# Recognizing a strand edge and its nonpolar flank in a hydrolase fold

An exposed β-strand offers backbone groups that need hydrogen-bond partners, while the nonpolar side chains around it offer little besides shape. A binder must read both at once. Here a 64-residue minibinder meets such a site on an alpha/beta hydrolase fold-3 domain-containing protein from Pentapetalae. All structures are predicted, and each effect comes from comparing computed interfaces rather than from measurement.

Target sequence: MGTAAPHVVEDCLGLIRLYSDGSIWRQKPEVVSSLFPEIADDTVVFEDCTYDPHHGLSFRLYRPKSASLGRPLPLILYIHGGGFCLGSPRSNFSHNPCLRLTSGLEVVVVSLDYRLTPEHRLPAAIEDTLGAVEWIRGQAGSGDGWWSGVDFERVFVAGDSAGGNLAHHLAVRLGLGSAAAAPMRTRGFVLMSPFFGGVARTQSEERPSDPVLNLEGADR

Starting binder: MSKSEKALLIAIKLLMKQFGIEDVYMYIVNLNPDGTVEIRVYSEDESNQYRVETFTFEEALKLL

Predicted starting complex, target first:
């Protein structure tokens, strides 16, 4: 037997592999798409908005068709998962839950975009989600139809897996209901199976006296 | 709708109803290997003390 082939040193969800020689394998997009069947909801309108043309980042906006001129609706900031290495607002596993949230809760949803590993290591994704929030915060009072329909007093953040990790970073940086997020008022955070295993804890990143983050998931 | 999507909707709906008088809530939703769902609720009382309560999926549904 000749020389040994490179071996997997990191595996993200079985869909991306980093090898010992630095090469990266990514599963074909159509295979990934087939794992999450596309759904349709004709009661929801959505469109993409580029908020960072430098990094090519575009979040996806969702609203109920029925909400064109009515009372402002709560805002949900949705952060997709994928191990920091996979996904976008356009991926079905992100898009489908955003459709469900929009029609099921009568809310405006923004599905955030962020740069992915291994090409863009952390903290790139953290910076991108904070930047998206800052961009959205700047739209309060703008008179734009999408944003004039948003109740910035009732903002919620939800994230899945790696997106749950990013939602937690938002909670730490923005505070819950704090003036730091004004005029936005974040009322709560939902972290779906959040991924903390690959995130190194530092004293600057830990919330003092937060027993949840000090206990179990930080080193896994 | 998947169990994960249902849990997400329920968690946000509960959060939006604001069960207590606290202004700040965090929900951590875990899908256990056995297929059960655990909803862990973190709230802050008037004294700025975090409270933690844990619900099954079925218990969370009863709160709606």
């Amino acid at each position: 037997m000749g020389t040994a082939a490179p071996h997997v040193v990191e595996d993200c969800l079985g869909l991306i592999r980093l090898y010992s020689d630095g090469s990266i394998w990514r599963q074909k997009p159509e295979v990934v798409s087939s794992l999450f069947p596309e759904i349709a909801d004709d009661t929801v309108v959505f469109e993409d908005c580029t908020y960072d043309p430098h990094h090519g980042l575009s979040f996806r906006l969702y609203r109920p068709k029925s909400a064109s001129l009515g009372r402002p609706l709560p805002l949900i900031l949705y952060i997709h998962g994928g191990g920091f290495c996979l996904g976008s607002p356009r991926s079905n596993f992100s898009h489908n839950p955003c459709l469900r949230l929009t029609s099921g809760l009568e809310v405006v949803v923004v599905s955030l975009d962020y740069r992915l590993t291994p090409e863009h290591r952390l903290p790139a994704a953290i910076e991108d989600t904070l930047g998206a929030v800052e961009w959205i915060r700047g739209q309060a009072g703008s008179g734009d139809g999408w944003w004039s329909g948003v109740d910035f007093e009732r903002v919620f953040v939800a994230g899945d897996s790696a997106g749950g990790n990013l939602a937690h970073h938002l909670a730490v940086r923005l505070g819950l209901g704090s003036a730091a997020a004004a005029p936005m008022r974040t009322r709560g955070f939902v972290l779906m199976s959040p991924f903390f295993g690959g995130v190194a804890r530092t004293q600057s990143e830990e919330r003092p006296s937060d027993p949840v983050l000090n206990l179990e998931g930080a080193d896994r | 709708m998947s169990k994960s999507e249902k849990a997400l909707l329920i968690a946000i709906k509960l959060l939006m109803k604001q069960f207590g008088i606290e202004d700040v809530y965090m929900y951590i939703v875990n899908l256990n290997p056995d297929g059960t769902v655990e909803i862990r609720v973190y709230s802050e009382d008037e004294s700025n003390q975090y409270r933690v309560e844990t619900f099954t999926f079925e218990e969370a549904l009863k709160l709606l």

Below, residues numbered up to 64 are the binder's, and higher numbers are the target's. The binder's first strand, from Tyr25 to Val29, makes backbone hydrogen bonds with target Phe189, Leu191 and Ser193. Its first helix lies against both a target helix, bearing Arg100, Leu101 and Leu105, and the neighboring sheet. Each round modifies the baseline, the best design so far, and its changes carry forward only if the modelled interface improves.

## The helix and the paired strand

Round 1 combines Leu15→Trp in the helix with Met26→Tyr in the strand, and the modelled interface deteriorates sharply. Tryptophan gains a hydrogen bond to the backbone of target Arg187 but leaves Phe189. Tyrosine exchanges methionine's contacts with His168, Phe189 and Leu191 for Ala171. Either ring may be too bulky to settle where its predecessor does.

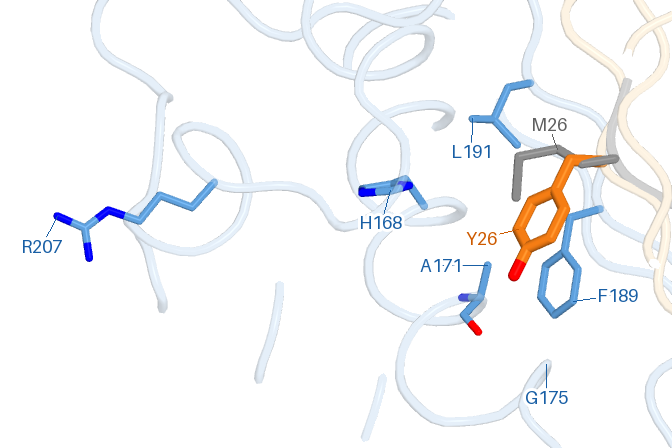
Met26→Tyr near target His168, Ala171, Phe189 and Leu191, with the old side chain gray, the new one orange and target residues blue. Only one of the repeated predictions is pictured each time, with dashes for its possible hydrogen bonds; some don't hold up in repeat predictions, and the text doesn't count them.

Round 2 makes Glu5→Ala in the helix and Ile28→Tyr, Asn30→Met and Leu31→His in the strand, a set computed to be unfavorable. Tyr28 additionally reaches target Leu215, but alanine gives up both Pro97 and the salt bridge to Arg100, a plausible cost.

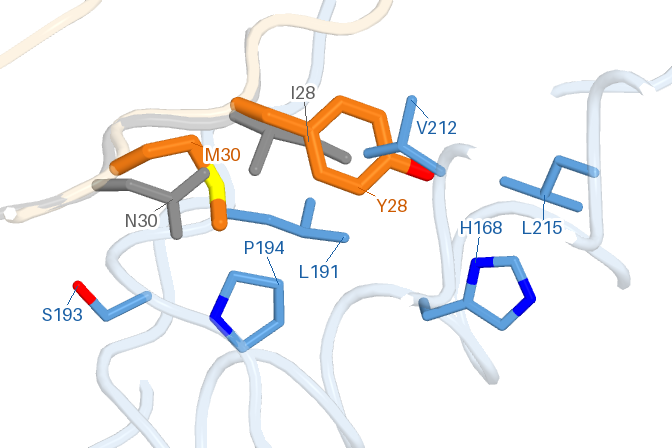
Ile28→Tyr and Asn30→Met near target Leu191, Ser193, Pro194 and Leu215.

In round 3, Ser4→Ile, early in the helix, is predicted to be harmless but no real help. Isoleucine rests on target Met192, which serine only grazes, yet the added contact brings no evident benefit. Serine stays.

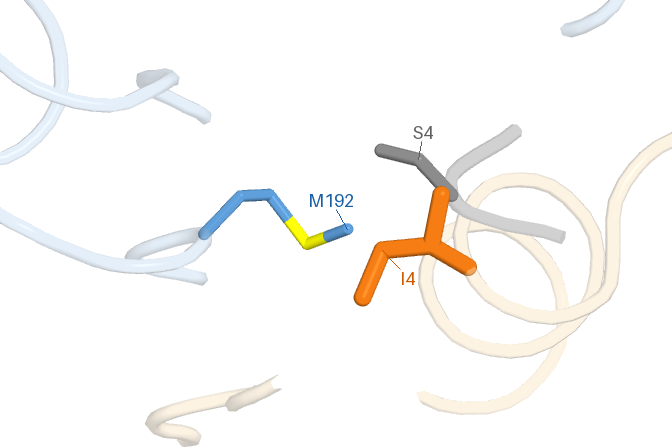
Ser4→Ile beside target Met192.

Round 4 pairs Leu8→Val with Met26→His and is computed to be strongly unfavorable. In the baseline, Leu8 spans target Leu101 and Met192 from the helix, while Met26 covers Phe189 and Leu191. The variant cannot be placed reliably, so lost nonpolar contact is only a conjecture.

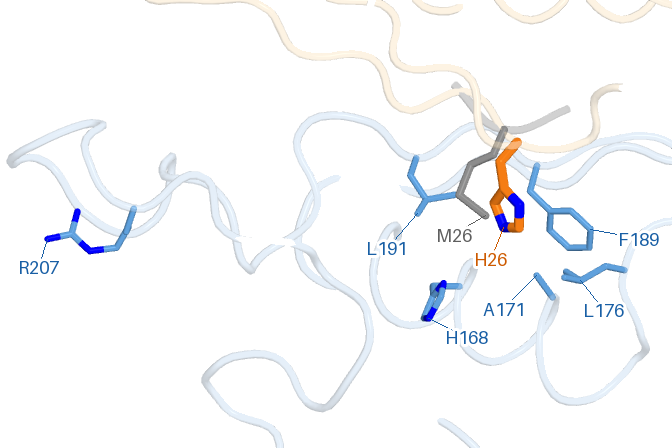
Met26→His near target His168, Phe189 and Leu191.

Round 5 joins Leu8→Val to Leu15→Lys, with a very harmful predicted effect. Again the binding arrangement is uncertain. Leu15 normally lies against target Phe156 and Phe189, where burying a charge would probably be costly, but the valine could also be responsible.

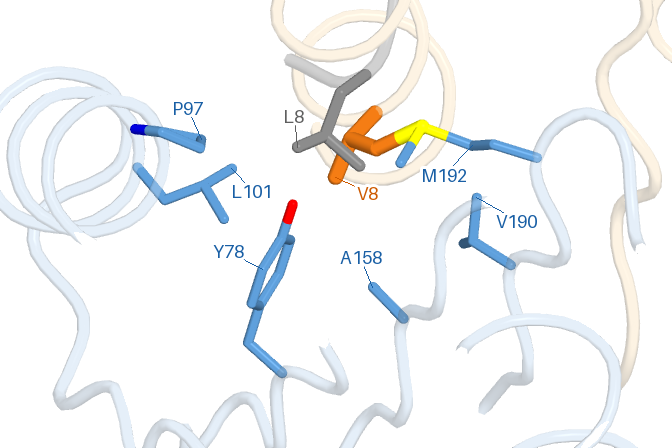
Leu8→Val near target Leu101, Val190 and Met192.

With Leu15→Phe, Asp23→Gly, Tyr25→Phe and Tyr27→Lys in round 6, the modelled interface deteriorates greatly. The strand's hydrogen bonds survive and Phe15 adds target Val190, but position 27 loses its contact with that valine, and loop position 23 no longer brushes Arg187. Backbone pairing alone seems insufficient, though no single change can be blamed.

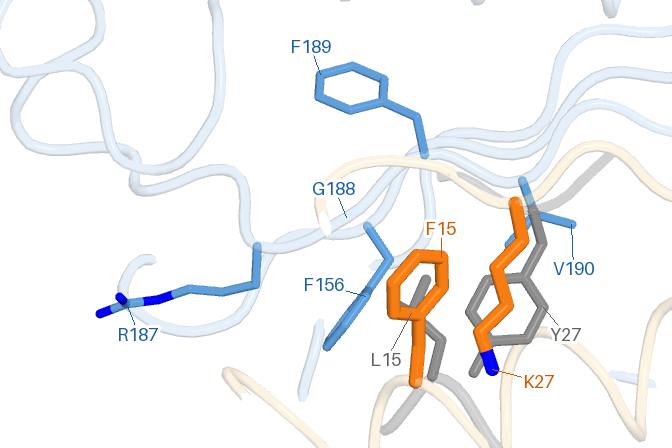
Leu15→Phe and Tyr27→Lys near target Phe156, Phe189 and Val190.

Round 7, Leu8→Lys with Leu15→Met, is computed to be highly unfavorable. Methionine retains the partners of Leu15, while lysine leaves target Leu101 and forms a salt bridge with Asp160. The ion pair may not repay the cost of bringing a charge into nonpolar surroundings.

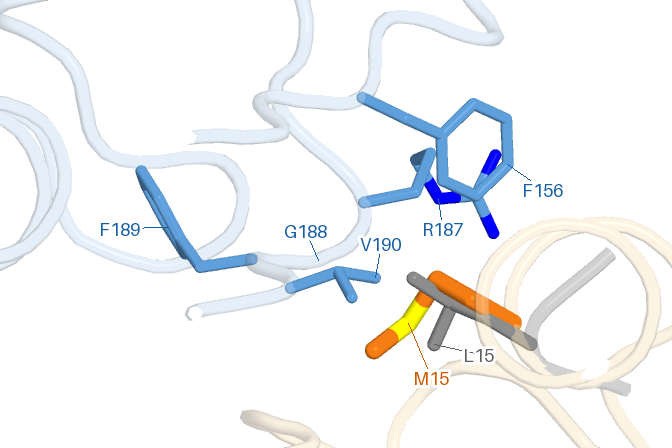
Leu15→Met near target Phe156, Gly188, Phe189 and Val190.

## The ends of the helix

Round 8 introduces Glu5→Gln, Lys13→Leu, Asp23→Leu and Leu31→Ser, together predicted to be very harmful. No dependable placement emerges, so contacts cannot explain the result. The changes do remove the charge that pairs with target Arg100 and the lysine that leans on Leu105.

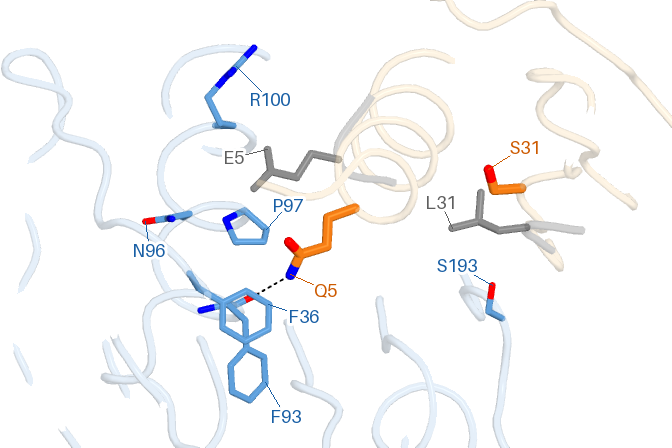
Glu5→Gln and Leu31→Ser with target Pro97, Arg100 and Ser193.

Round 9 brings Glu5→Leu, Leu9→Glu, Val29→Phe and Tyr50→Met, and the modelled interface deteriorates severely. Leu5 gains target Leu101 but forfeits the salt bridge, and Glu9 touches Leu105 instead of Arg100 and Leu101. Phe29 adds Val190, while position 50, on the third strand, has no lasting contact before or after. Swapping the helix's charged and nonpolar positions may mismatch both.

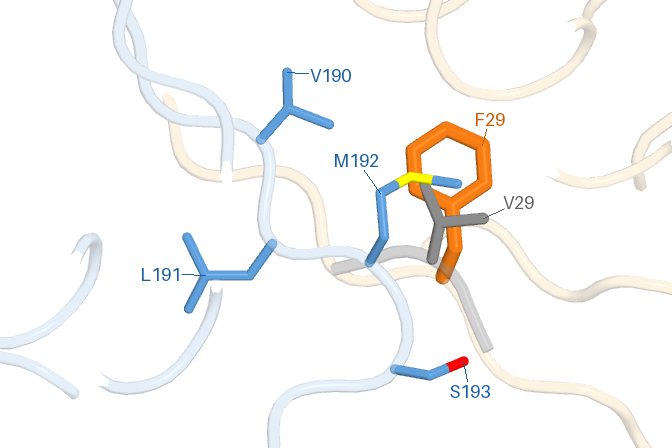
Val29→Phe near target Val190, Leu191, Met192 and Ser193.

In round 10, Phe19→Ser alters the far end of the helix, and the modelled interface improves. Phenylalanine has no consistent target partner, and serine only brushes Phe156 and Arg187. These contacts explain little, although removing the ring may let the helix settle. Ser19 enters the baseline.

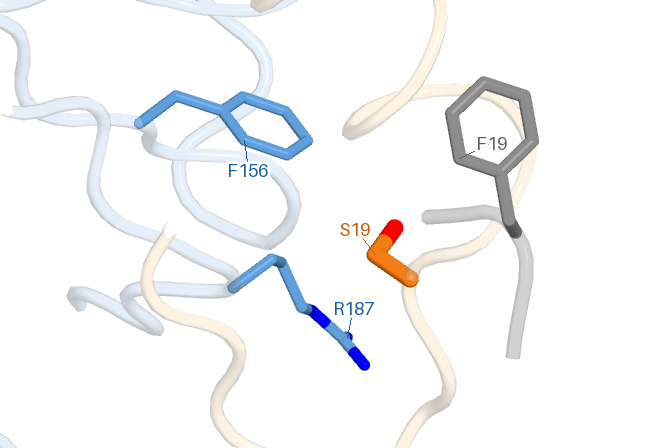
Phe19→Ser near target Phe156 and Arg187, with the old binder laid onto the new pose.

Round 11 couples Glu5→Trp with Val29→Met and is computed to be unfavorable. Tryptophan touches target Arg100 but has no charge to pair with it, and leaves Pro97. Met29 adds Val190, yet Leu9 loses Arg100 and Leu101, suggesting a displaced helix.

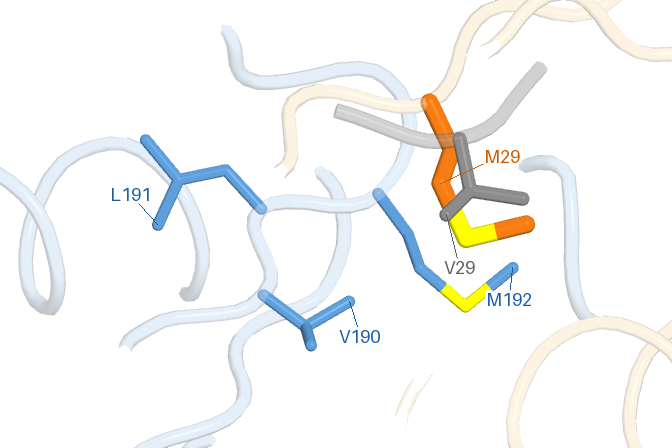
Val29→Met beside target Val190, Leu191 and Met192.

## The nonpolar core and its border

Round 12 isolates Leu8→Val, which is predicted to be very harmful. The shorter, β-branched side chain keeps target Met192 and gains Val190 but no longer reaches Leu101. Binder Leu9, Ile12 and Leu15 also lose contacts, so leucine's reach appears to seat the whole helix. This change could suffice to explain rounds 4 and 5.

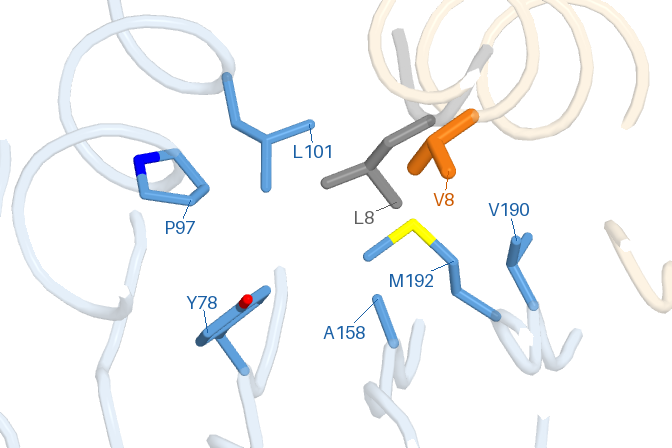
Leu8→Val among target Tyr78, Leu101, Val190 and Met192.

Under Ile28→Tyr and Val29→Met in round 13, the modelled interface deteriorates. Tyrosine keeps isoleucine's partners, target Leu191 and Pro194, and methionine adds Val190. As in round 11, Leu9 loses Arg100 and Leu101, hinting that the shared methionine disturbs the helix, though it is never tested alone.

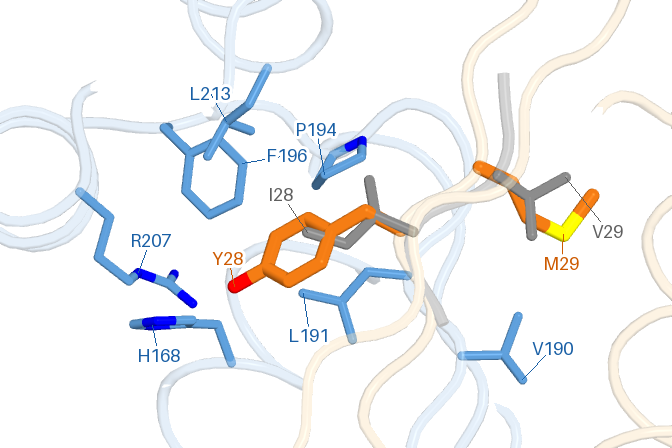
Ile28→Tyr and Val29→Met near target Val190, Leu191 and Pro194.

Round 14 makes Ile12→Trp at mid-helix, a change computed to be strongly unfavorable. Tryptophan keeps target Ile76, Leu101, Leu105 and Val190 and adds Phe156 and Ala158, while Leu9 loses Arg100. The extra contacts probably reflect crowding.

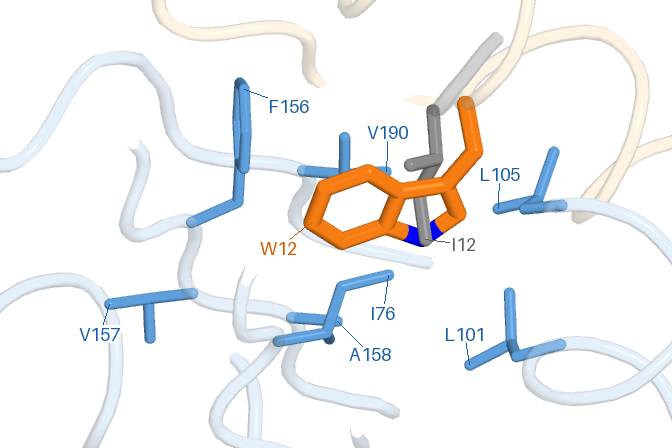
Ile12→Trp among target Ile76, Leu101, Leu105, Phe156, Ala158 and Val190.

Round 15 combines Ser4→Arg with Tyr27→Leu, and the pair is predicted to be helpful. Where serine grazes target Met192, arginine forms a salt bridge with Asp160. Leu27 keeps the backbone hydrogen bonds but loses Val190. The ion pair is a plausible contributor, since, unlike that of round 7, it leaves Leu8 in place. Both changes carry forward, their shares unresolved.

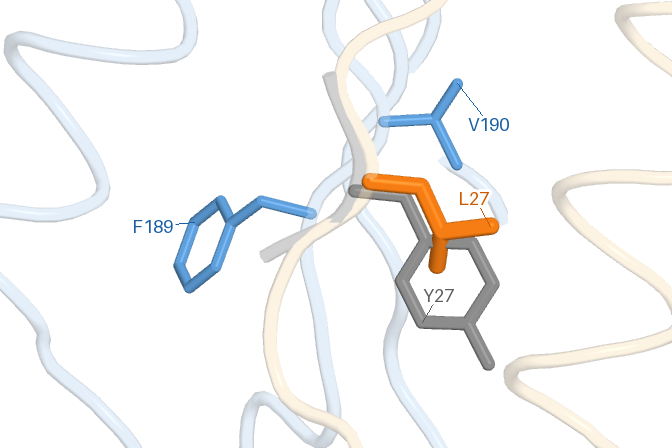
Tyr27→Leu beside target Phe189 and Val190.

With Ile12→Val and Asn30→Asp in round 16, the modelled interface improves. Valine releases target Ile76 but retains Leu101, Leu105 and Val190. Asp30, like asparagine, only skims Ser193 and Pro194, while neighboring Leu31 gains a backbone hydrogen bond to Ser193. A smaller core residue may ease the fit, though the aspartate could contribute too. Both join the baseline.

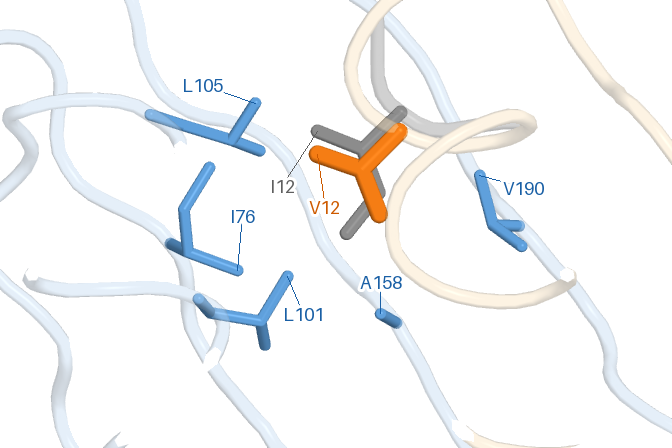
Ile12→Val among target Ile76, Leu101, Leu105 and Val190.

## The flanks of the interface

Round 17 introduces Ala7→Val, Ala11→Ser, Tyr25→Phe and Phe55→Tyr, a set computed to be favorable. In the helix, Val7 rests against target Met192, which alanine scarcely reaches, and Ser11 keeps Val190. Phe25 preserves the contact with Leu176 and the backbone bond to Phe189, while position 55, on the third strand, stays unengaged. Fuller coverage of Met192 may help, but no change is isolated. All four are kept.

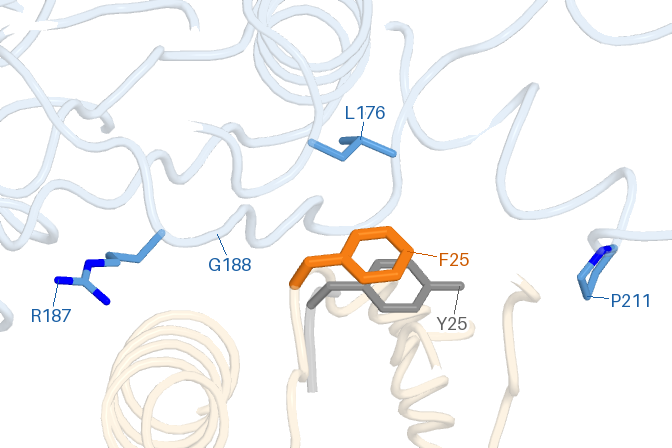
Tyr25→Phe near target Leu176, Arg187 and Gly188.

In round 18, Asn32→Tyr, further along the first strand, leaves the modelled interface essentially unchanged. Neither side chain makes a persistent target contact, and the baseline retains asparagine.

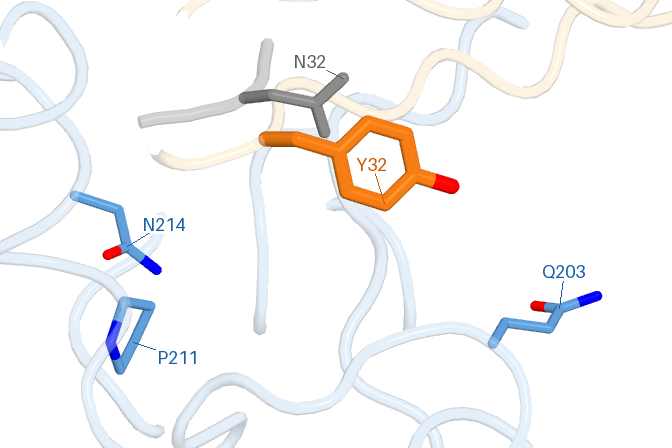
Asn32→Tyr with target Gln203, Pro211 and Asn214.

## The interface as a whole

The best design is the baseline set in round 17, whose confidently modelled interface is greatly improved over the start. It carries Ser4→Arg, Ala7→Val, Ala11→Ser, Ile12→Val, Phe19→Ser, Tyr25→Phe, Tyr27→Leu, Asn30→Asp and Phe55→Tyr.

Final binder: MSKREKVLLISVKLLMKQSGIEDVFMLIVDLNPDGTVEIRVYSEDESNQYRVETYTFEEALKLL

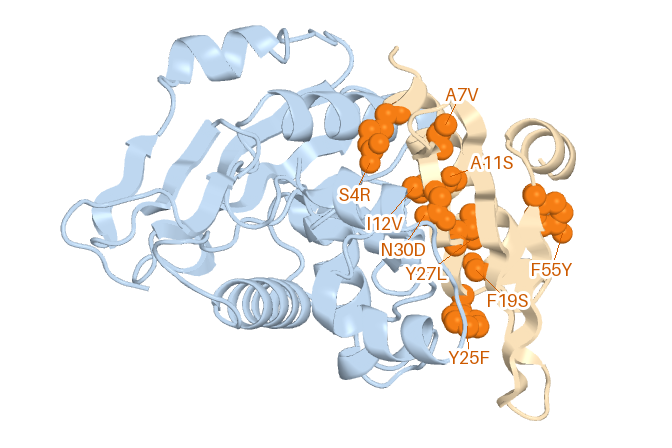
The final complex, with the target pale blue, the binder pale orange and side chains that differ from the start as orange spheres.

The predictions favor a binder whose backbone at positions 25, 27, 29 and 31 hydrogen-bonds to target Phe189, Leu191 and Ser193, with moderately sized nonpolar side chains at Met26, Ile28 and Val29. Beside this strand they favor an aliphatic helix face: Leu8 spanning target Leu101 and Met192, Leu9 against the target helix, a compact Val12, and Leu15 and Met16 on Phe156. Charges suit the border, where Arg4 meets Asp160 and Glu5 meets Arg100, and serine is preferred to phenylalanine at position 19.

The clearest things to avoid are shortening Leu8 to valine and placing tryptophan at position 12. Combined changes argue, less directly, against charges at positions 8, 9 and 15, loss of the acid at position 5, and aromatic rings at positions 15, 26, 28 and 29. At this site, the predictions favor side chains that fit over those that simply touch more of the target.